# A minibinder at the surface of YbeY

Our target is the endoribonuclease YbeY from Betaproteobacteria: MESKPIIAIQDMVHTKPILKKTQCLKWLTSVVDKNAEITIRIVDNDESQNLNNIYRKKKYPTSVLSFLVDDEVRLIGDIVLCAPVIEKEALEQSKKLEAHYAHLIIHGALHLYGYDHENKKDADIMEAKEIKILTGLGYKNPYLIEESKS

Our starting point is this 93-residue minibinder: MSVMLKNKGLSLKEQLLGEFIDAFVNGDEEQRKAIYKAAAYIARRLNIPVDDLISIAKKMKNNKEEAKKKLSKYFSEKQIERIIKEYGKPKKN

Here is the predicted structure of the unmutated complex.
């Protein structure tokens, strides 16, 4: 039997799915172990802000929060995504919504695996890995400075 | 913008619960309100009934022995001692 990570999607916001397990699996395959269990939870501003307040002491919603729940036998983690923030960011950055979700999910998963961006060196390493994964999947480099097009 | 729980010689579930309790015991009023709104998610993740999770946090602030009693339904004595030692005490005046 082929081993794949377990992906669960908990959408607390949309009445119609905006993400499929097959998409999330494709995005995460090169990041997470084949025995990992990842829950992707899509939330509104209120839940994002409350979790951010409890665990990061920040009184605002944020696009992605990663919770490492267990890593003894296998990695079990949650990637909590704030839909309104993500939609706003995608519009502001002129990104397709799917591409922005892909980036943030990969970003969140890398955090579960110990990647960090608290200093320049760590940020460069993490960003390089994100760029490699996303471009290999056919998405644009999410860190490119956007140029005007005709 | 991620949350990564530090390893303090506790399991990740102990740390997740501990930070929740600490926010109640040592947080400002806004943090305490956030706990009630987030409690369902955290309770599900810890596999603790939400009413018990909230009750434990309330009791840890005012009646630590009753909080320990409720915690013993879900954690061993040693686990409870680790959680309380690291998280369940007022940190300053």
């Amino acid at each position: 039997m082929e081993s794949k990570p377990i992906i669960a999607i908990q959408d607390m916001v949309h009445t119609k799915p905006i993400l499929k397990k097959t998409q999330c699996l494709k995005w995460l395959t090169s990041v997470v172990d084949k025995n990992a269990e990842i829950t992707i939870r899509i939330v509104d501003n209120d839940e994002s802000q409350n979790l951010n307040n409890i665990y990061r002491k920040k009184k605002y919603p944020t696009s992605v929060l990663s919770f490492l729940v267990d890593d003894e036998v296998r990695l079990i983690g949650d990637i909590v995504l704030c839909a309104p923030v993500i939609e706003k960011e995608a519009l502001e950055q002129s990104k397709k919504l799917e591409a922005h979700y892909a980036h943030l999910i990969i970003h969140g998963a890398l955090h579960l695996y110990g990647y960090d961006h608290e200093n320049k060196k760590d940020a460069d390493i993490m960003e390089a890995k994100e760029i490699k994964i996303l471009t290999g999947l056919g998405y644009k480099n999410p860190y490119l400075i956007e140029e005007s097009k005709s | 913008m991620s949350v990564m729980l530090k390893n303090k010689g506790l399991s990740l579930k102990e740390q997740l619960l501990g930070e929740f309790i600490d926010a109640f015991v040592n947080g400002d009023e806004e943090q305490r309100k956030a706990i009630y709104k987030a409690a369902a998610y955290i309770a599900r993740r810890l596999n603790i009934p939400v009413d018990d999770l909230i009750s434990i946090a309330k009791k840890m602030k005012n009646n630590k022995e009753e909080a320990k009693k409720k915690l013993s339904k879900y954690f061993s004595e040693k686990q409870i001692e680790r959680i309380i030692k690291e998280y369940g005490k007022p940190k300053k005046n």

Let's get our bearings on the site. One target helix presents N50, L51, N53, I54 and Y55, and the loop after it carries K57 and K59. Alongside lie target strands bearing R41, F67, L68, V69 and D78, and a further helix contributes H111 and L112. The binder meets this surface with its first two helices, the loop between them and its N-terminal tail.

All the structures and outcomes we discuss are computed predictions and may not reflect real binding. Each design is made from, and compared with, the best one so far, which I'll call the current lead. Substitutions are always in the binder.

## Helix 1 and the facing side of helix 2

We begin with L12→P. This leucine sits in helix 1, against target L68, V69 and D70. The predicted binding call is a large gain, and the design becomes the current lead. Proline keeps those neighbours and adds target D71, while binder R45 loses touch with target V69. Proline's ring restricts the backbone and is often comfortable near the start of a helix, so it may hold this corner in a shape that suits the target strand.

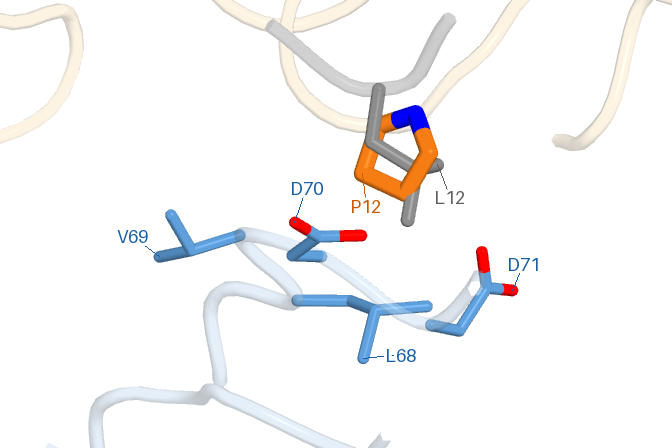
L12→P, with the old side chain in gray, the new one in orange and target L68, V69, D70 and D71 in blue. The close-ups each come from a single predicted structure, whose polar contacts are dashed; some don't hold up in repeat predictions, and the text doesn't count them.

Now take P12→I, which replaces the ring lying along target L68 through D71 with a branched hydrocarbon. The prediction: a worse binder, so proline stays. Isoleucine meets the same target residues that leucine does and misses D71, although binder R45 regains target V69. I infer that shape matters more here than hydrophobic bulk.

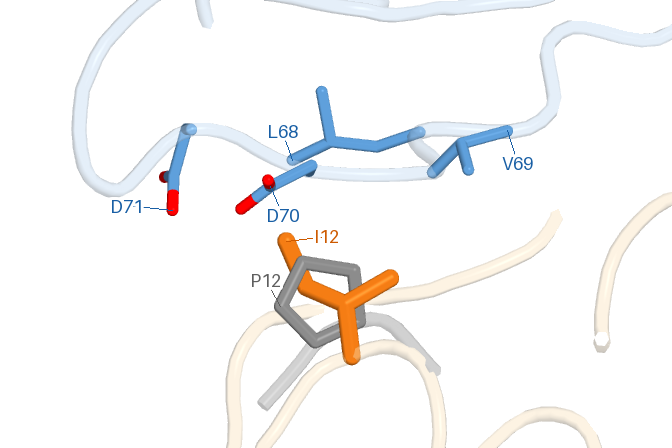
P12→I beside target L68, V69, D70 and D71.

Over in helix 2 we have A38→W. The alanine only grazes target N50, L51 and I54. Following this substitution, modelled binding is greatly reduced, and we keep alanine. The variant cannot be placed reliably on the target, so we have no new contacts to read. Most likely the gap between the two helices is too narrow for an indole ring.

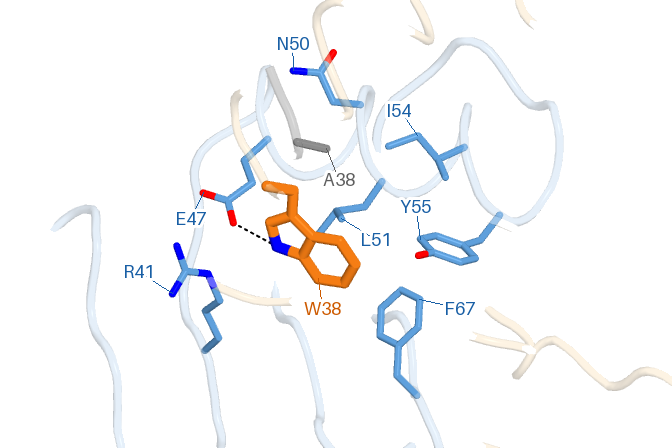
A38→W with surrounding target residues, including N50, L51, I54 and Y55.

## The tail and the edges of the site

The next design pairs M4→Y with P12→H. In the current lead, the tail's M4 rests against target L68, H111 and L112, and P12 lies along L68 through D71. In the prediction, the pair seems to hurt, and neither is kept. Tyrosine finds no lasting partner, while histidine retains target L68, V69 and D70 and hydrogen-bonds to D71. Losing either the methionine contacts or the proline's rigidity could be responsible.

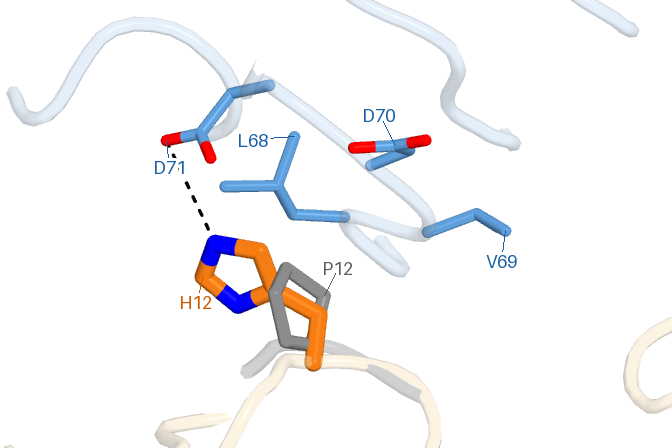
P12→H next to target L68, V69, D70 and D71.

Then comes M4→K, at that same methionine, together with K73→S, at a helix 4 lysine that does not engage the target. Relative to the current lead, this design is likely neutral for binding, and the lead stands. Neither new residue settles against the target. So the methionine's contacts look dispensable, which makes histidine the likelier cause of the previous loss, without proving it.

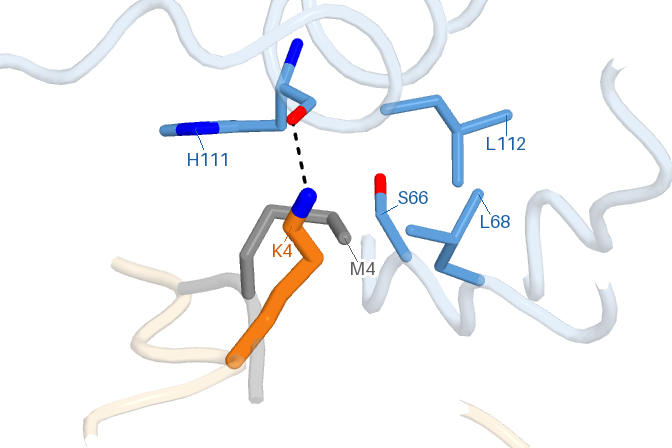
M4→K near target S66, L68, H111 and L112.

Consider D22→E with K58→E. In helix 1, D22 forms a salt bridge with target K57, while binder K58, in helix 3, has no regular partner on the target. Following these substitutions, the binder is expected to bind more tightly, and both enter the current lead. Yet neither glutamate holds a stable contact with the target, so the contacts don't explain the gain. A more negative binder might suit the site's basic residues, but we cannot credit either substitution alone.

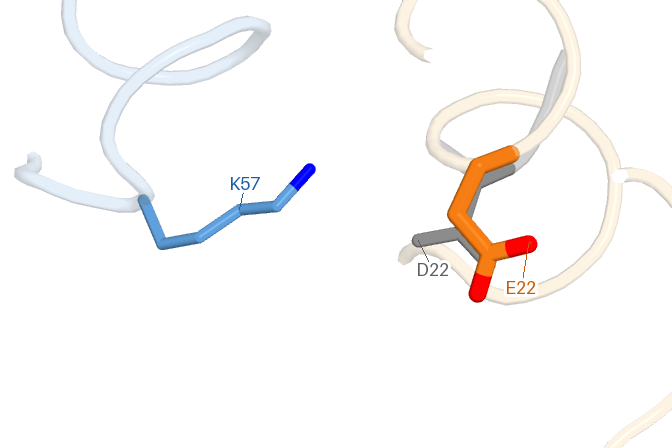
D22→E shown with target K57.

## Along the target helix and out to the tail

We return to helix 2 for A38→K, where the alanine now brushes target L51 and I54. The computed call is a large loss of binding, and the lead is unchanged. No dependable bound arrangement emerges. Like tryptophan, lysine probably needs too much room, and it would also bring a charge up against nonpolar side chains.

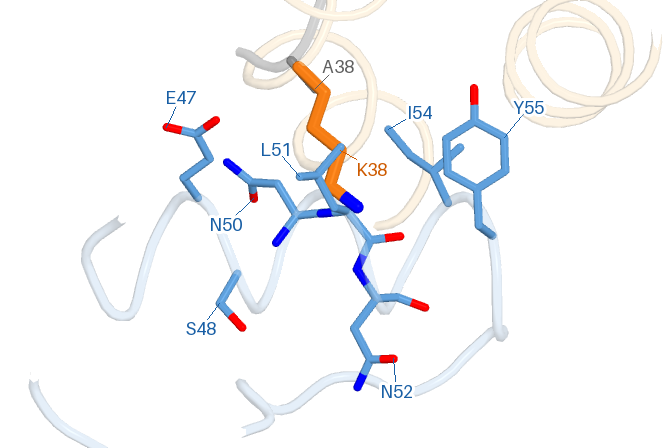
A38→K laid onto the earlier design's pose, among target residues including E47, N50, L51 and I54.

In the tail, S2→K replaces a serine that skims target V64, L65 and S66. The prediction: essentially no change in binding, so serine remains. The lysine leans on target H111 to no evident benefit, perhaps because a flexible chain end gains little from a surface contact.

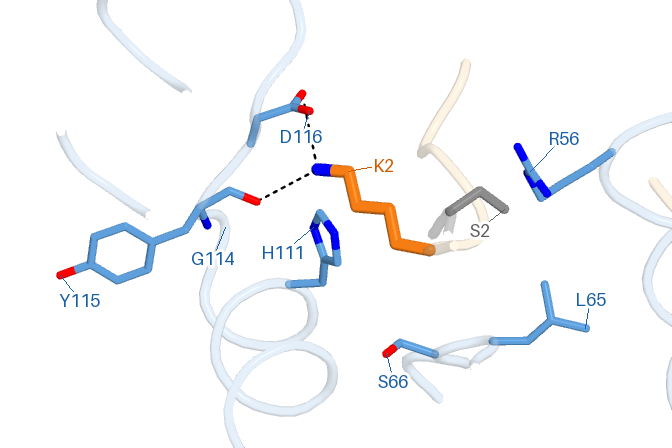
S2→K with nearby target residues, including L65, S66 and H111.

Now two aromatics change together, F20→I and Y41→Q. In helix 1, F20 lightly meets target I54 and Y55. In helix 2, Y41 lies against target R41 and L51 and hydrogen-bonds to D78. With both replaced, predicted binding is sharply reduced, and the design is set aside. Its position on the target is uncertain. Glutamine may fail to cover the surface that tyrosine does, or the phenylalanine may support the binder's own fold, and this pair cannot separate those possibilities.

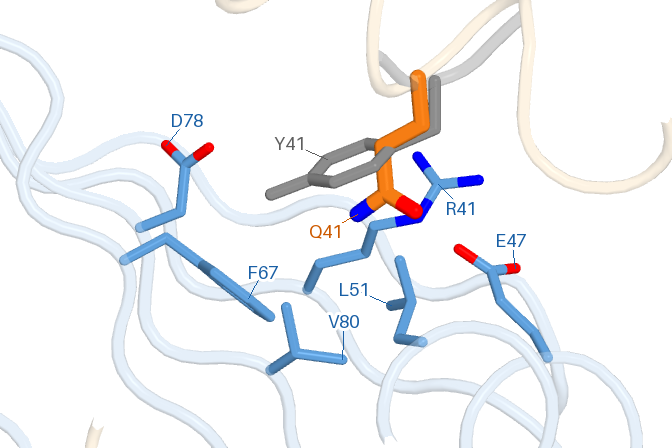
Y41→Q amid target R41, E47, L51, F67, D78 and V80.

A23→G and I35→K alter residues that both rest on target I54, one from each helix. The change seems to do next to nothing to modelled binding, and we don't carry it forward. Glycine loses the contact, while lysine maintains it. Position 35 is plausibly open enough for lysine's hydrocarbon stem to touch the target while its charge stays in water.

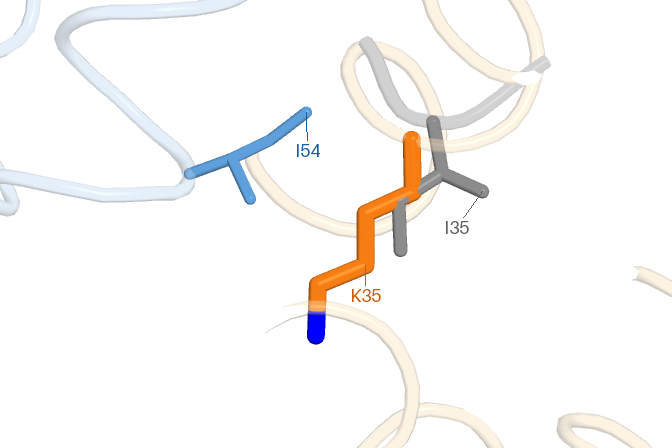
I35→K beside target I54.

## The polar rim and the face of helix 2

Here we combine M4→L with Q31→Y. In this lead M4 makes only glancing contact with target S66 and L68, and Q31, in helix 2, hydrogen-bonds to the backbone of target N53. The pair is predicted to be strongly detrimental to binding, and it is dropped. Leucine skims target S66, H111 and L112, while tyrosine lies against N53 without the hydrogen bond.

Other contacts shift too. Binder P12 loses target D71, and binder D28 loses its salt bridge to target K59. Binder A34 trades packing against target N50 for a backbone hydrogen bond, while binder A38 and R45 pick up target L51 and V69, respectively. Since position 4 appears to tolerate lysine, I suspect the loss of glutamine.

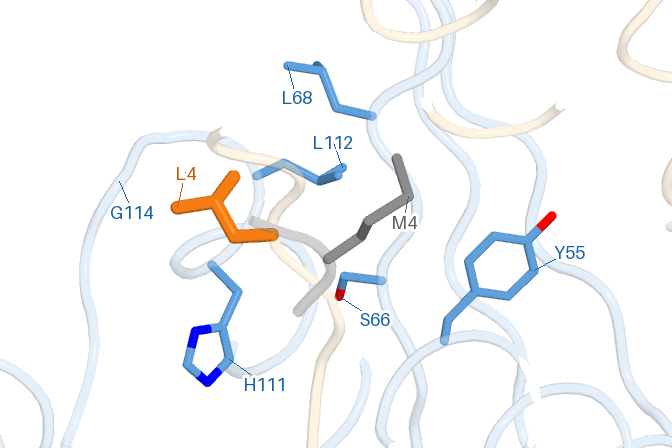
M4→L among target residues including S66, L68, H111 and L112.

Next, I21→L changes a helix 1 residue that stays clear of the target, and Q31→E changes that same partner of target N53. This binder is expected to bind much less tightly, so the lead holds. Leucine also stays clear, glutamate scarcely reaches target N53, and binder R45 gains target V69. Glutamate has nearly glutamine's shape but cannot donate a hydrogen bond to a backbone carbonyl. Both designs point toward that bond, although neither changes position 31 alone.

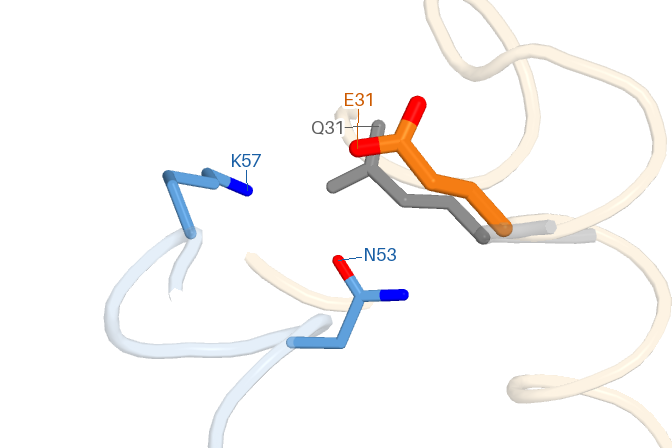
Q31→E with target N53 and K57.

Farther along helix 2, I42→R replaces an isoleucine nestled against target L51 and Y55. The predicted binding call is a large loss, and isoleucine stays. Arginine keeps target Y55, gives up L51 and forms a salt bridge with D78, while binder L16 picks up target V69. The salt bridge probably cannot repay the cost of pulling a charge out of water and into a hydrophobic patch.

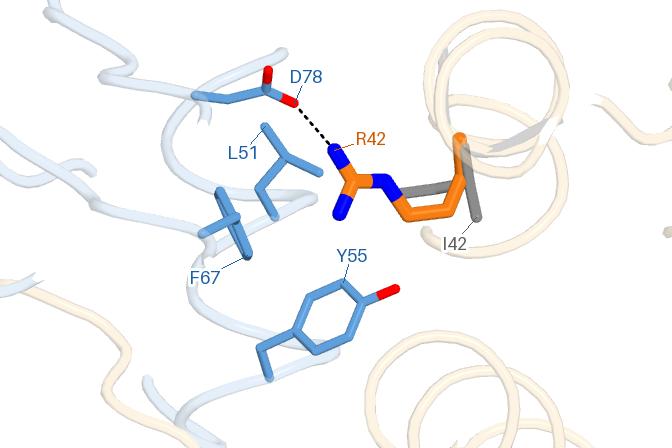
I42→R among target L51, Y55, F67 and D78.

Now look at E19→V with R44→Y. In helix 1, E19 lies against target Y55 and pairs with K57, while R44, in helix 2, sits near the like charge of target R41. The computed verdict: a much worse binder, and we keep neither. Valine touches target I54 and Y55 but cannot form the salt bridge. Tyrosine hydrogen-bonds to target Q10, and binder R45 adds a hydrogen bond to target T39 and contact with V69. Losing the glutamate's charge may outweigh those additions, though the tyrosine could share the blame.

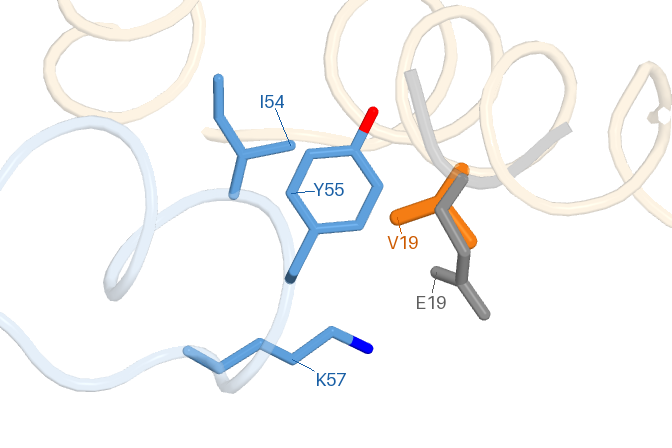
E19→V next to target I54, Y55 and K57.

D28→Y and R45→K each alter a charge pair. D28, in the connecting loop, pairs with target K59, and R45, in helix 2, lies against and pairs with target D78. Following these substitutions, computed binding is greatly reduced, and the lead stands. Lysine preserves the interaction with target D78, tyrosine finds no settled partner, and binder M4 gains target F67. The missing bridge to target K59 is the obvious suspect, but lysine may also be an imperfect stand-in for arginine.

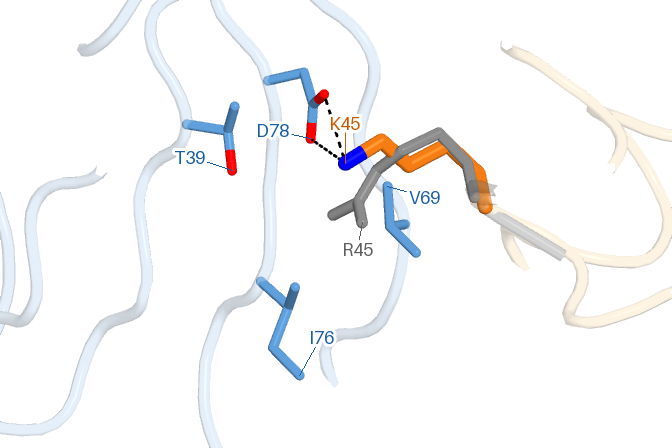
R45→K with target T39, V69, I76 and D78.

## Helix 2 and its neighbours

Take I35→G with A38→V, about a helical turn apart. I35 rests on target I54, and A38 just brushes target L51 and I54. This change seems to help predicted binding, and both substitutions join the current lead. Glycine retains only a trace of contact with target I54, while valine fits against N50 and L51. Valine may fill a space too small for tryptophan or lysine. However, trimming position 35 may also help make room, so the credit belongs to the pair.

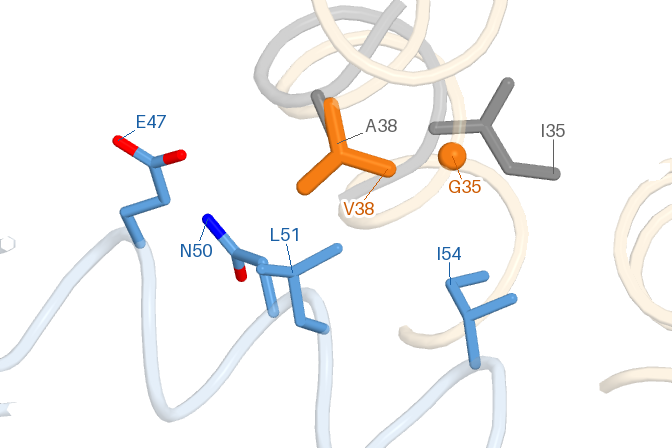
A38→V and I35→G opposite target E47, N50, L51 and I54.

P12→N with Y41→E changes both the proline along target L68 through D71 and the tyrosine that meets target R41, L51 and D78. Relative to the current lead, this is predicted to be detrimental to binding, and neither is kept. Asparagine touches target L68 and V69 and hydrogen-bonds to D71, but loses D70. Glutamate forms a salt bridge with target R41, yet loses L51 and sits near the acidic E47 and D78. Charge repulsion, the missing aromatic ring and a looser backbone at position 12 could each contribute.

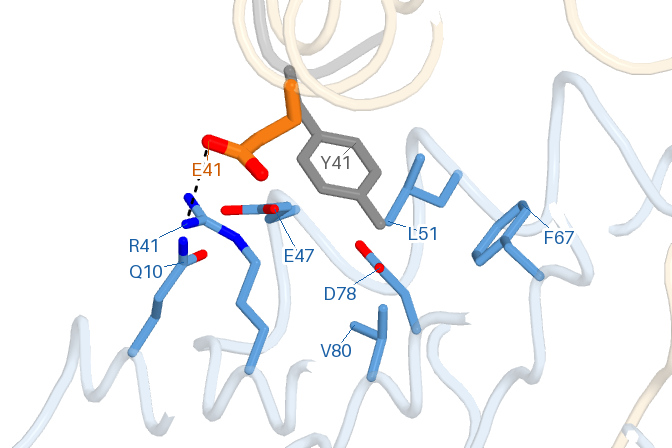
Y41→E surrounded by target residues including R41, E47, L51 and D78.

E30→D shortens a helix 2 glutamate that both lies against target K59 and forms a salt bridge with it. This binder is expected to bind about as tightly as the current lead, so glutamate stays. Aspartate keeps the salt bridge without the packing, which suggests that the extra length adds little.

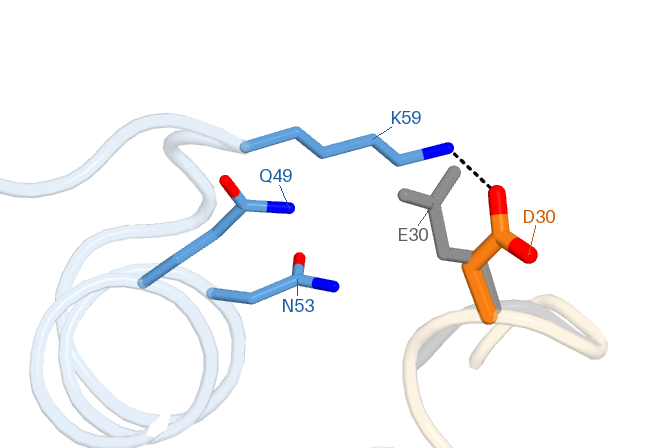
E30→D near target Q49, N53 and K59.

## The whole interface

The best design of the series carries L12→P, D22→E, I35→G, A38→V and K58→E. It is predicted to bind far better than the start, and its interface is modelled with confidence.

Here is its sequence: MSVMLKNKGLSPKEQLLGEFIEAFVNGDEEQRKAGYKVAAYIARRLNIPVDDLISIAEKMKNNKEEAKKKLSKYFSEKQIERIIKEYGKPKKN

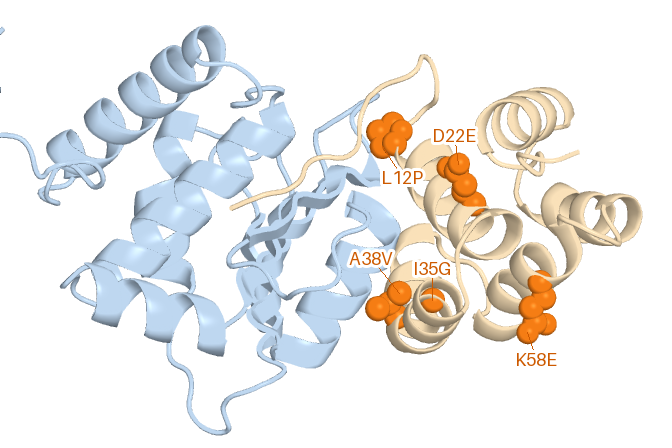
The whole complex, with the target in pale blue, the binder in pale orange and side chains that differ from the start as orange spheres.

So what does YbeY want from a binder? At the centre, the predictions favor a closely fitted nonpolar face: binder L16 against target Y55 and F67, binder I42 against target Y55, and compact side chains at binder positions 34 and 38 along the target helix. Valine at 38 is favored in company with glycine at 35. They also favor proline at 12, beside target L68 through D71.

Around that centre, the evidence comes mostly from paired substitutions and is less direct. It favors tyrosine at binder position 41, covering target L51 while hydrogen-bonding to D78, and glutamine at binder position 31, reaching the backbone of target N53. Acidic residues at binder positions 19, 28 and 30 answer target K57 and K59, and binder R45 answers target D78. The tail appears more forgiving.

The predictions argue against very large or charged side chains at 38, a positive charge at 42, and trading the rim's hydrogen bond or its bridges from 19 and 28 for extra bulk. They favor side chains that suit the space and their whole neighbourhood over those that merely add a contact.